Mutations in a minibinder designed against a DUF2294 domain-containing protein

Target, DUF2294 domain-containing protein: MRVKIEGEISRAMTKYYREMLGKGPEETKVYIIEDMVLVRFRGILTRKEQQLVRTQRGCELVKEMRQVLRDSNIDEEERIIMDCTGFQVISSHCDLSTKTGEMVLIFIMDQNVGRIFSGKSCGKEMVISRHPL

Starting binder: SMLALLLKIYTEMAKVFAEQYAELGDKDKADFYEAAYKALKKYLKKVEKALADGDSPSDDVKKGEILANGFFKFLPGDDEDDEKRMQKVMKSV

Predicted starting complex, target first:
């Protein structure tokens, strides 16, 4: 169960960023750990952003723009997580490395989704009861 | 305001690109980003004034939104034709 949901989140988040910026990340990894959904993108900077980060001021501008982008679209990113997991997002966090072109998102869930999706206690009691609709 | 913040960021990005392309000897791109810088700076000032005055939306604020939305899709993008698309946006205001 967990690996399936991690894969669904990975595909949805990659598609979201590709549609928004015209370029998706080169790699997306998703880890469900306890009440956290961690999304790690590699190769997230566009060609123009890679040009900007050649200077200190360019790095600052890229980080500022990406933060504004996230603040403008935070509801949709959280909706993707809620749709894939069936649970509510309490808070979300983001950091971009202009040095490596990596970005990390962390979504704090309203339940221990890591345990719920572990598969050992999943049985028929794996219930997606908190769908945002 | 989100609009003023975006316009400020894109104004400075355009300035950085104009300087970079001038140093590389690409006059056409340098001239384009200098024109983008001037257009973005013009509407940043108009938006900042409108916000300071507490006014309802005006034509200048709407034109600032058009610039910010156009540059949002193209300035951080990967397409080599983005300058043409941004130029069309600038002409529309």
């Amino acid at each position: 169960m967990r690996v399936k949901i991690e894969g669904e989140i990975s595909r949805a988040m990659t598609k979201y960023y590709r549609e928004m910026l015209g370029k998706g990340p080169e790699e997306t990894k998703v880890y469900i750990i306890e009440d956290m959904v961690l999304v790690r993108f590699r190769g997230i900077l566009t060609r123009k952003e890679q040009q900007l980060v050649r200077t200190q001021r360019g790095c600052e501008l890229v980080k500022e723009m990406r933060q504004v982008l996230r603040d403008s679209n935070i509801d949709e990113e959280e909706r993707i997580i809620m749709d894939c997991t069936g649970f509510q997002v309490i808070s979300s966090h983001c950091d971009l490395s202009t040095k490596t072109g990596e970005m990390v998102l962390i979504f704090i869930m309203d339940q221990n989704v890591g345990r719920i999706f572990s598969g050992k206690s999943c049985g028929k009691e794996m219930v997606i009861s908190r769908h945002p609709l | 305001s989100m609009l003023a913040l975006l316009l400020k960021i894109y104004t400075e990005m355009a300035k950085v690109f104009a300087e970079q392309y001038a140093e590389l000897g690409d006059k056409d791109k340098a001239d384009f980003y200098e024109a983008a810088y001037k257009a973005l700076k013009k509407y940043l000032k108009k938006v900042e004034k409108a916000l300071a005055d507490g006014d309802s939306p005006s034509d200048d604020v709407k034109k600032g939104e058009i610039l910010a939305n156009g540059f949002f899709k193209f300035l951080p993008g990967d397409d080599e034709d983005d300058e043409k698309r941004m130029q069309k946006v600038m002409k529309s205001v």

All structures and changes in binding were computed predictions, and none was checked by experiment.

Design 1. Given L6H+E12N, the variant was expected to fall far short of the starting binder in binding the target. In the binder's first helix, His6 touched target Val68 as Leu6 had. Asn12 kept the contact of Glu12 with target Leu61 but lost its salt bridge to target Arg57. The decline could not be assigned to either mutation alone, and neither was kept.

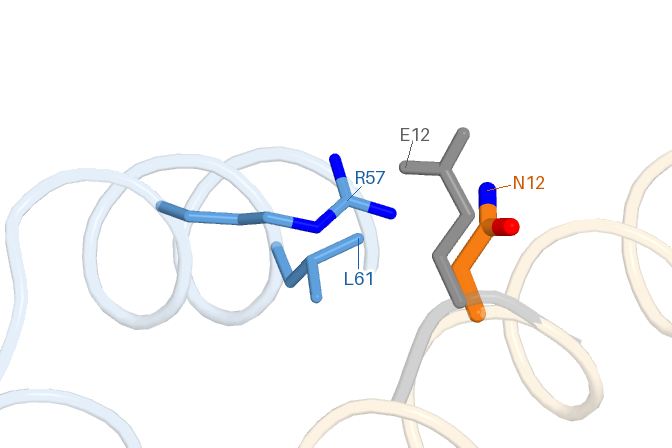
Binder mutation E12N beside target Arg57 and Leu61, with the old side chain in gray, the new one in orange and target residues in blue. Here and below, any dashes link polar atoms that lie close in one sampled model; some don't hold up in repeat predictions, and the text doesn't count them.

Design 2. For the F17N+E83M variant, the predicted affinity declined sharply, and the pair was dropped. Binder Phe17, in helix 1, had rested against target Lys48, Gln51 and Leu52, whereas binder Glu83, in helix 4, had only grazed that lysine. The variant could not be placed reliably on the target. Loss of the aromatic ring seemed the likelier cause, although this pair did not isolate it.

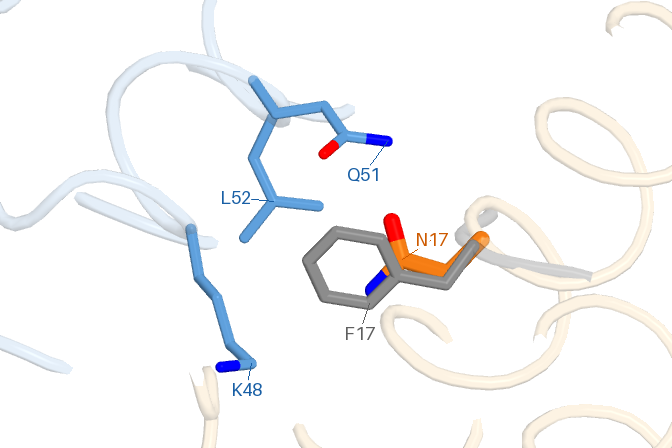
F17N with target Lys48, Gln51 and Leu52, the variant superimposed on the earlier design's pose.

Design 3. The predicted effect of E12Y on affinity was strongly detrimental, and binder Glu12 stayed. Tyrosine replaced the carboxylate that had paired with target Arg57 by a bulky, neutral ring. No dependable binding mode emerged, so there were no new contacts to show whether charge, size or something else was responsible.

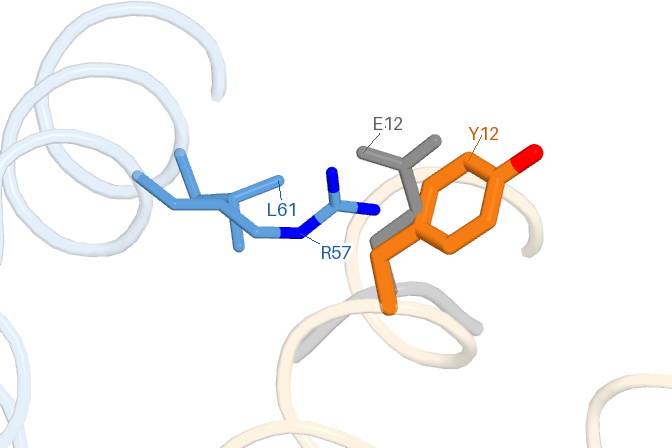
E12Y with target Arg57 and Leu61.

Design 4. Mutant G77P showed diminished target binding in the prediction and was set aside. Binder Gly77, in the loop after helix 3, had brushed target Leu21, Thr46 and Lys48, while Pro77 made no lasting contact. Binder Phe72 and Leu75 gained backbone hydrogen bonds to target Lys48, and binder Pro76 packed against it, but binder Gln20 lost its packing on target Gln51. The rigid proline may have shifted how the binder sat.

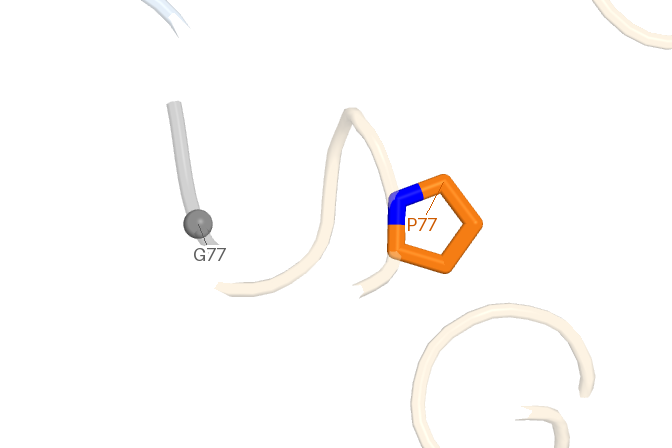
G77P, with the old binder superimposed on the new pose and no target residue near enough to draw.

Design 5. When F17E was modeled, the complex was greatly destabilized, and the mutation was rejected. No reliable arrangement of the two chains was found. This single change showed the importance of binder Phe17. Its ring had covered target Lys48, Gln51 and Leu52, and a charged glutamate was probably a poor substitute against the nonpolar parts of those side chains, even with a lysine nearby.

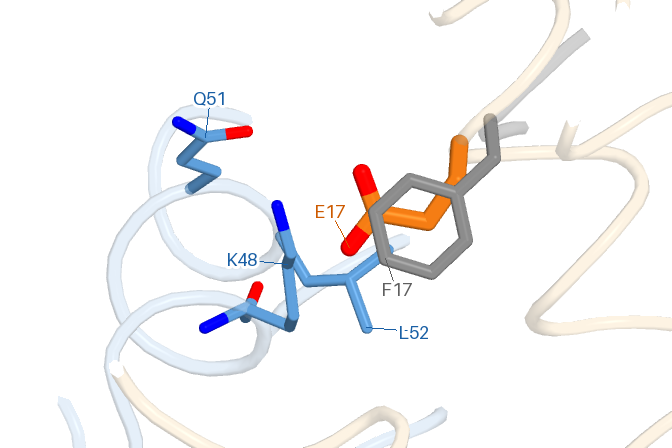
F17E with target Lys48, Gln51 and Leu52.

Design 6. With E23K in place, the binder was predicted to outperform the running best, and the mutation was carried forward. Neither Glu23 nor Lys23, in binder helix 1, touched the target consistently, so direct contacts did not explain the gain. An indirect effect of the charge reversal, on the helix or on longer-range electrostatics, was possible.

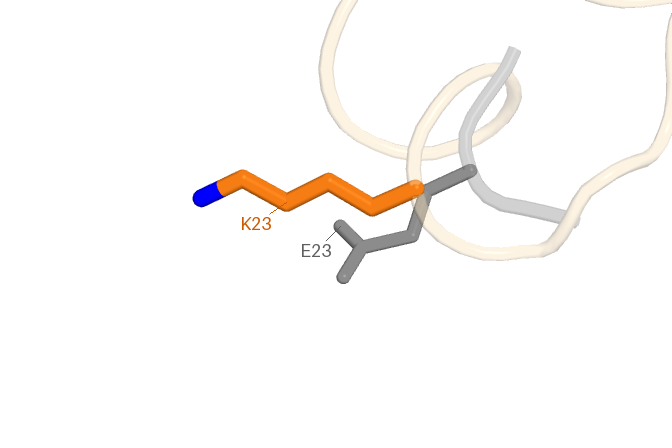
E23K, with no target residue near enough to draw.

Design 7. Given Y10R+V16W, the variant was expected to bind far more weakly than the running best, and it was discarded. In helix 1, binder Tyr10 had lain against target Met65 and binder Val16 against target Leu52. The variant's position on the target was uncertain. A charge beside the methionine or an oversized ring beside the leucine could each have disrupted this hydrophobic surface.

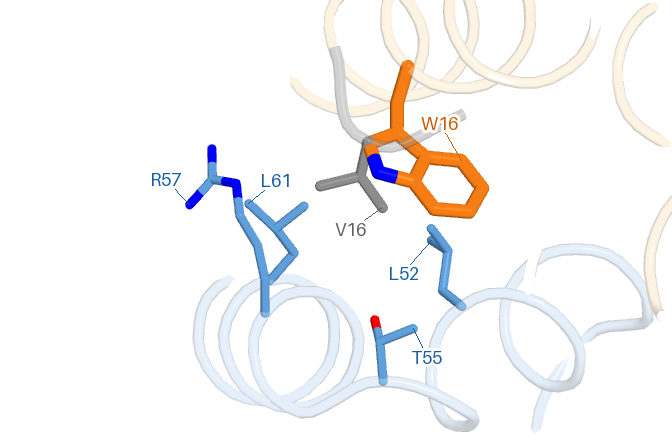
V16W with target Leu52, Thr55, Arg57 and Leu61.

Design 8. For the M13R+D78W variant, the computed affinity fell steeply, and neither mutation was retained. Binder Met13, in helix 1, had nestled among target Leu52, Leu61, Val62 and Met65, and binder loop residue Asp78 had formed a salt bridge with target Arg47. The binder now adopted a different pose, its Arg13 pairing with target Asp35 and its Trp78 lying on target Ile33 and Glu34. The original hydrophobic pocket plausibly could not accept a charge, though the lost salt bridge may also have mattered.

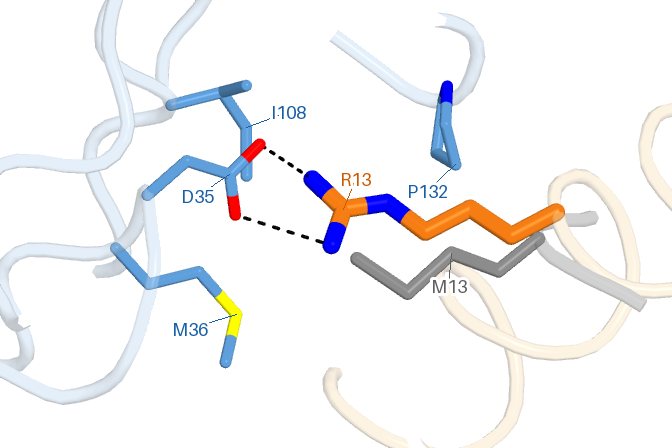
M13R with target Asp35, Met36, Ile108 and Pro132, the old binder superimposed on the new pose.

Design 9. The effect of Y10I+F72K on predicted affinity was detrimental, and the running best stood. Binder Ile10 still met target Met65. In binder helix 3, Phe72 had covered target Leu21 and Leu69, whereas Lys72 lay on target Met65 and Leu69, where a charge was presumably less welcome. Binder Met2 also left target Val68 and Ser72, and new contacts from binder Leu6, Pro76 and Asp78 evidently did not compensate.

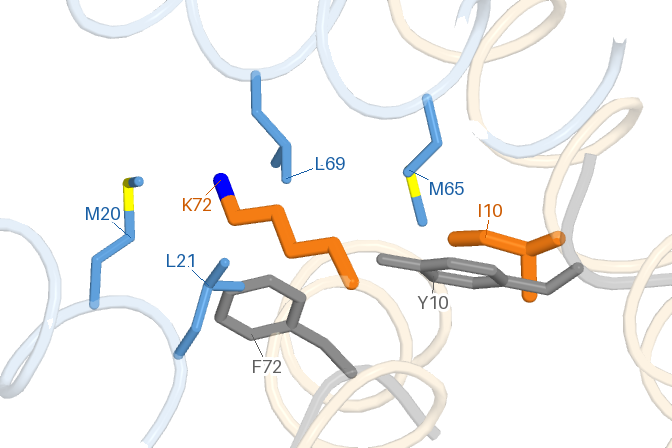
Y10I+F72K with target Met20, Leu21, Met65 and Leu69.

Design 10. Mutant L5K+P76M showed enhanced binding in the prediction and became the running best, with E23K retained. In helix 1, binder Lys5 gave up the contact of Leu5 with target Val68. At the end of helix 3, binder Pro76 had touched target Leu21 and Gly22, while Met76 reached target Leu21, Thr46, Glu49 and Met65. Binder Gln20 also gained hydrogen bonds to target Thr55 and the backbone of target Leu52. The long, flexible methionine may have filled its site better, but the two mutations were not tested separately.

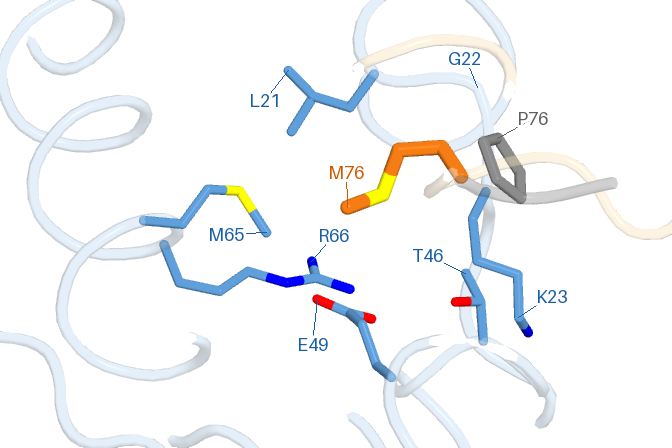
P76M with target Leu21, Gly22, Lys23, Thr46, Glu49, Met65 and Arg66.

Design 11. When I9L+Q20K was modeled, the complex was about as stable as before, and the pair was not adopted. In helix 1, binder Leu9 kept the contacts of Ile9 with target Glu64 and Met65 and added Leu61. Binder Lys20 lost the glutamine's hydrogen bonds and sat near the like charge of target Arg54, while binder Tyr21 traded packing on target Gln51 for a hydrogen bond. These changes were either small in effect or offset one another.

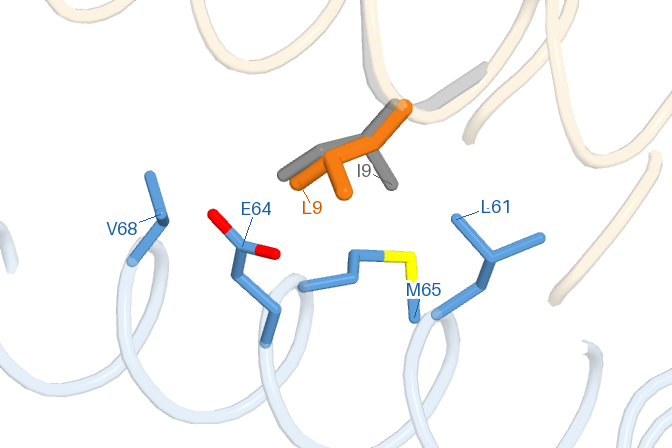
I9L with target Leu61, Glu64, Met65 and Val68.

Design 12. With G77K+D82E in place, the binder was predicted to roughly match the running best, which was kept. Binder Lys77 lacked the backbone hydrogen bond that Gly77 had made to target Lys48. In helix 4, binder Glu82 preserved the salt bridge of Asp82 to that lysine, and binder Asp78 formed another. Continued pairing of acidic side chains with target Lys48 may have cushioned the loss.

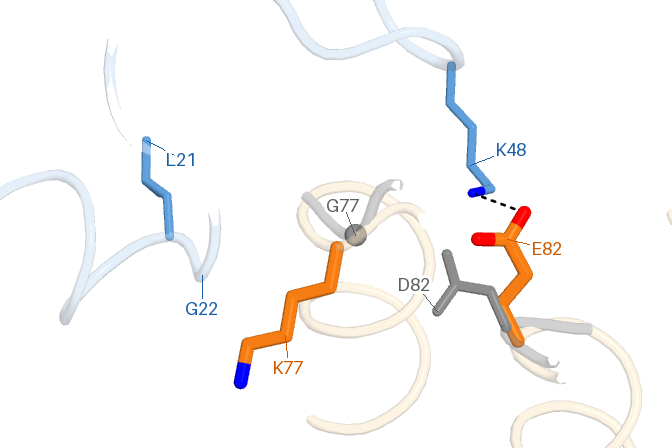
G77K+D82E with target Leu21, Gly22 and Lys48.

Design 13. For E12W+M76E, essentially no effect on affinity was expected, and neither mutation was carried forward. Binder Trp12 lay on target Leu61 without the salt bridge to target Arg57. Binder Glu76 gave up the methionine's contacts with target Thr46, Glu49 and Met65, but still touched target Leu21 and hydrogen-bonded to the backbone of target Gly22. The contacts did not explain why tryptophan was tolerated at position 12 when tyrosine, in the starting binder, was not.

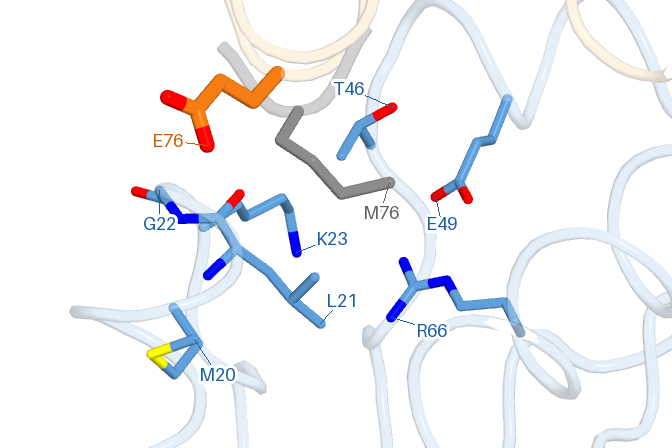
M76E with target Met20, Leu21, Gly22, Lys23, Thr46, Glu49 and Arg66.

Design 14. For the Q20E+L24V variant, the predicted affinity held about steady, leaving the running best unchanged. Binder Glu20 touched target Thr55 but made none of the glutamine's hydrogen bonds. Farther along helix 1, binder Leu24 had only skimmed target Gln51, and Val24 had no persistent contact. Binder Phe17 and Tyr21 also withdrew from target Gln51, suggesting that this polar patch contributed little.

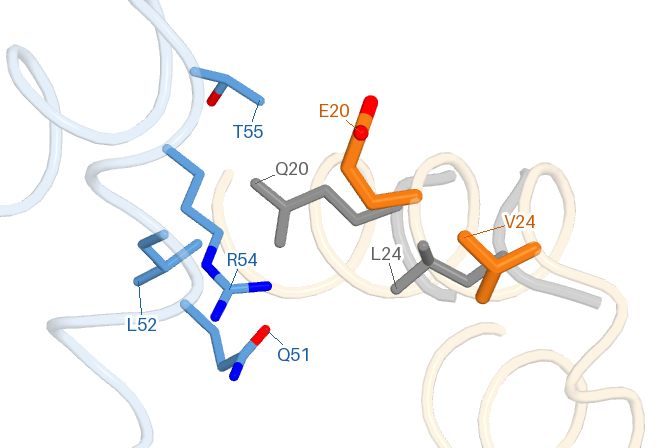
Q20E+L24V with target Gln51, Leu52, Arg54 and Thr55.

Design 15. The computed effect of L6D+Q20L on affinity was negligible, and the pair was not kept. Binder Asp6 scarcely reached target Val68, against which Leu6 had packed. Binder Leu20 lay on target Gln51 without hydrogen bonds, and binder Phe17 and Tyr21 again lost contact with that residue. Neither leucine at position 6 nor a polar side chain at position 20 appeared essential in this background.

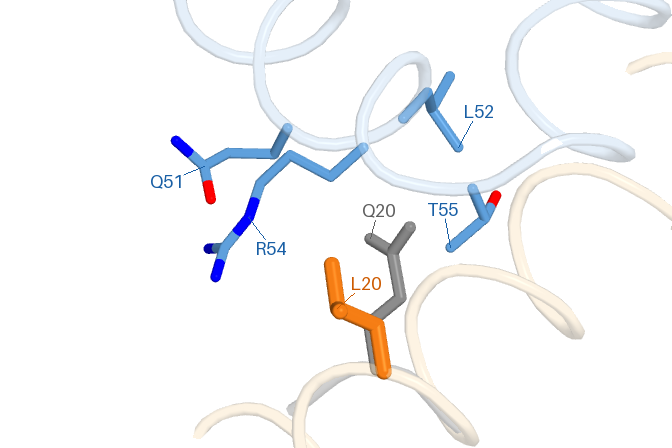
Q20L with target Gln51, Leu52, Arg54 and Thr55.

Design 16. Mutant M76T had roughly preserved binding in the prediction, and binder Met76 was retained. The shorter threonine still touched target Leu21 and Thr46 but no longer reached Glu49 or Met65. The methionine's extra reach therefore seemed dispensable, which weakened it as an explanation for the gain in design 10.

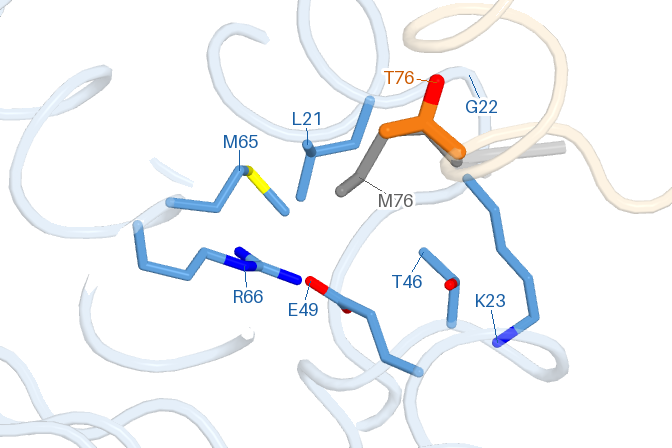
M76T with target Leu21, Gly22, Lys23, Thr46, Glu49, Met65 and Arg66.

Design 17. When M76W was modeled, the stability of the complex was largely unaffected, and the mutation was not adopted. Binder Trp76 lost the methionine's contact with target Glu49 but spread over target Leu21, Gly22, Lys23, Thr46 and Met65, hydrogen-bonding to the backbone of that leucine. The site apparently had room for a large ring without rewarding the broader contact.

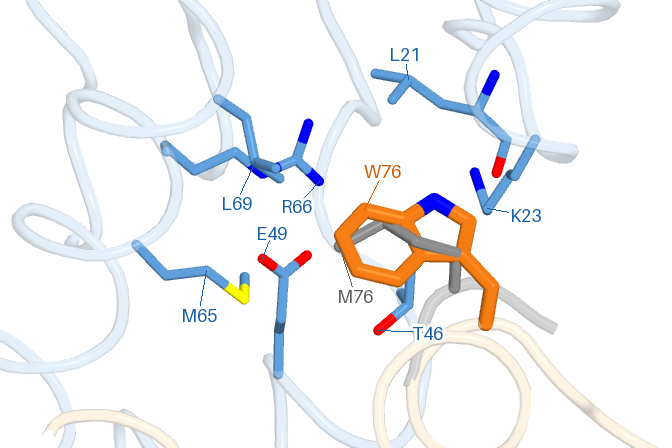
M76W with target Leu21, Lys23, Thr46, Glu49, Met65, Arg66 and Leu69.

Design 18. With E12K in place, the binder was predicted to perform about as well as the running best and did not replace it. Binder Lys12 still lay against target Leu61, but the salt bridge to target Arg57 gave way to neighboring positive charges. The bridge thus appeared unnecessary here, and its loss alone was a doubtful explanation for designs 1 and 3.

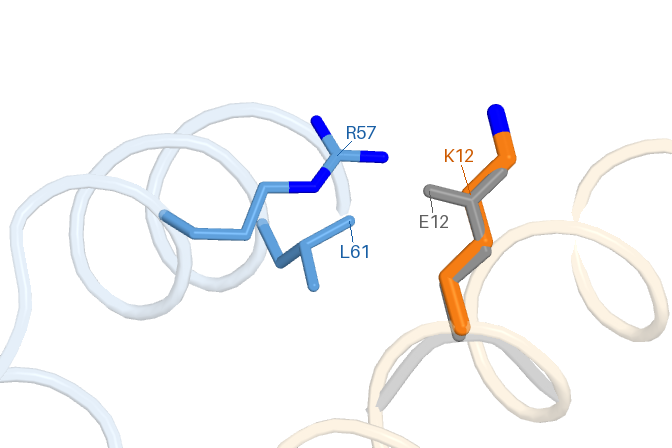
E12K with target Arg57 and Leu61.

The best design overall was design 10, carrying L5K+E23K+P76M. It was predicted to bind far better than the starting binder, and its interface was modeled with confidence.

Final binder: SMLAKLLKIYTEMAKVFAEQYAKLGDKDKADFYEAAYKALKKYLKKVEKALADGDSPSDDVKKGEILANGFFKFLMGDDEDDEKRMQKVMKSV

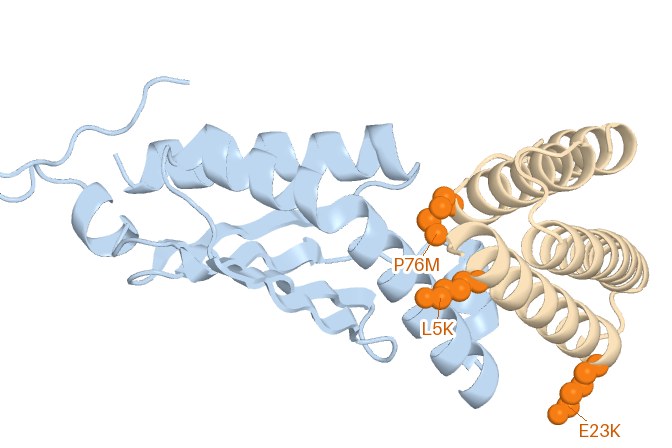
The whole final complex, with the target in pale blue, the binder in pale orange and side chains that differ from the start as orange spheres.

Overall, the predictions favored a binder that presented nonpolar side chains to target Leu21, Leu52, Leu61, Met65 and Leu69. The clearest case was the aromatic ring of binder Phe17, over target Lys48 and Leu52. Paired mutations suggested, less directly, a preference for a flexible hydrophobic residue at binder position 13, a compact one at 16 and an aromatic one at 72. Acidic binder residues at 78 and 82 complemented target Arg47 and Lys48, although their contributions were never isolated. Binder Lys23 was favored without any steady contact, and binder Lys5 and Met76 were favored as a pair.

In the improved background, binder positions 12, 20 and 76 accepted quite different side chains, so their individual salt bridges and hydrogen bonds were poor guides to predicted affinity. Position 12 still warranted caution, since tyrosine there was very damaging in the starting binder. The predictions disfavored proline at binder loop position 77 and designs that placed polar or charged residues at 17. They also disfavored the pairs that introduced positive charge at binder positions 10, 13 or 72, or a bulky ring at 16.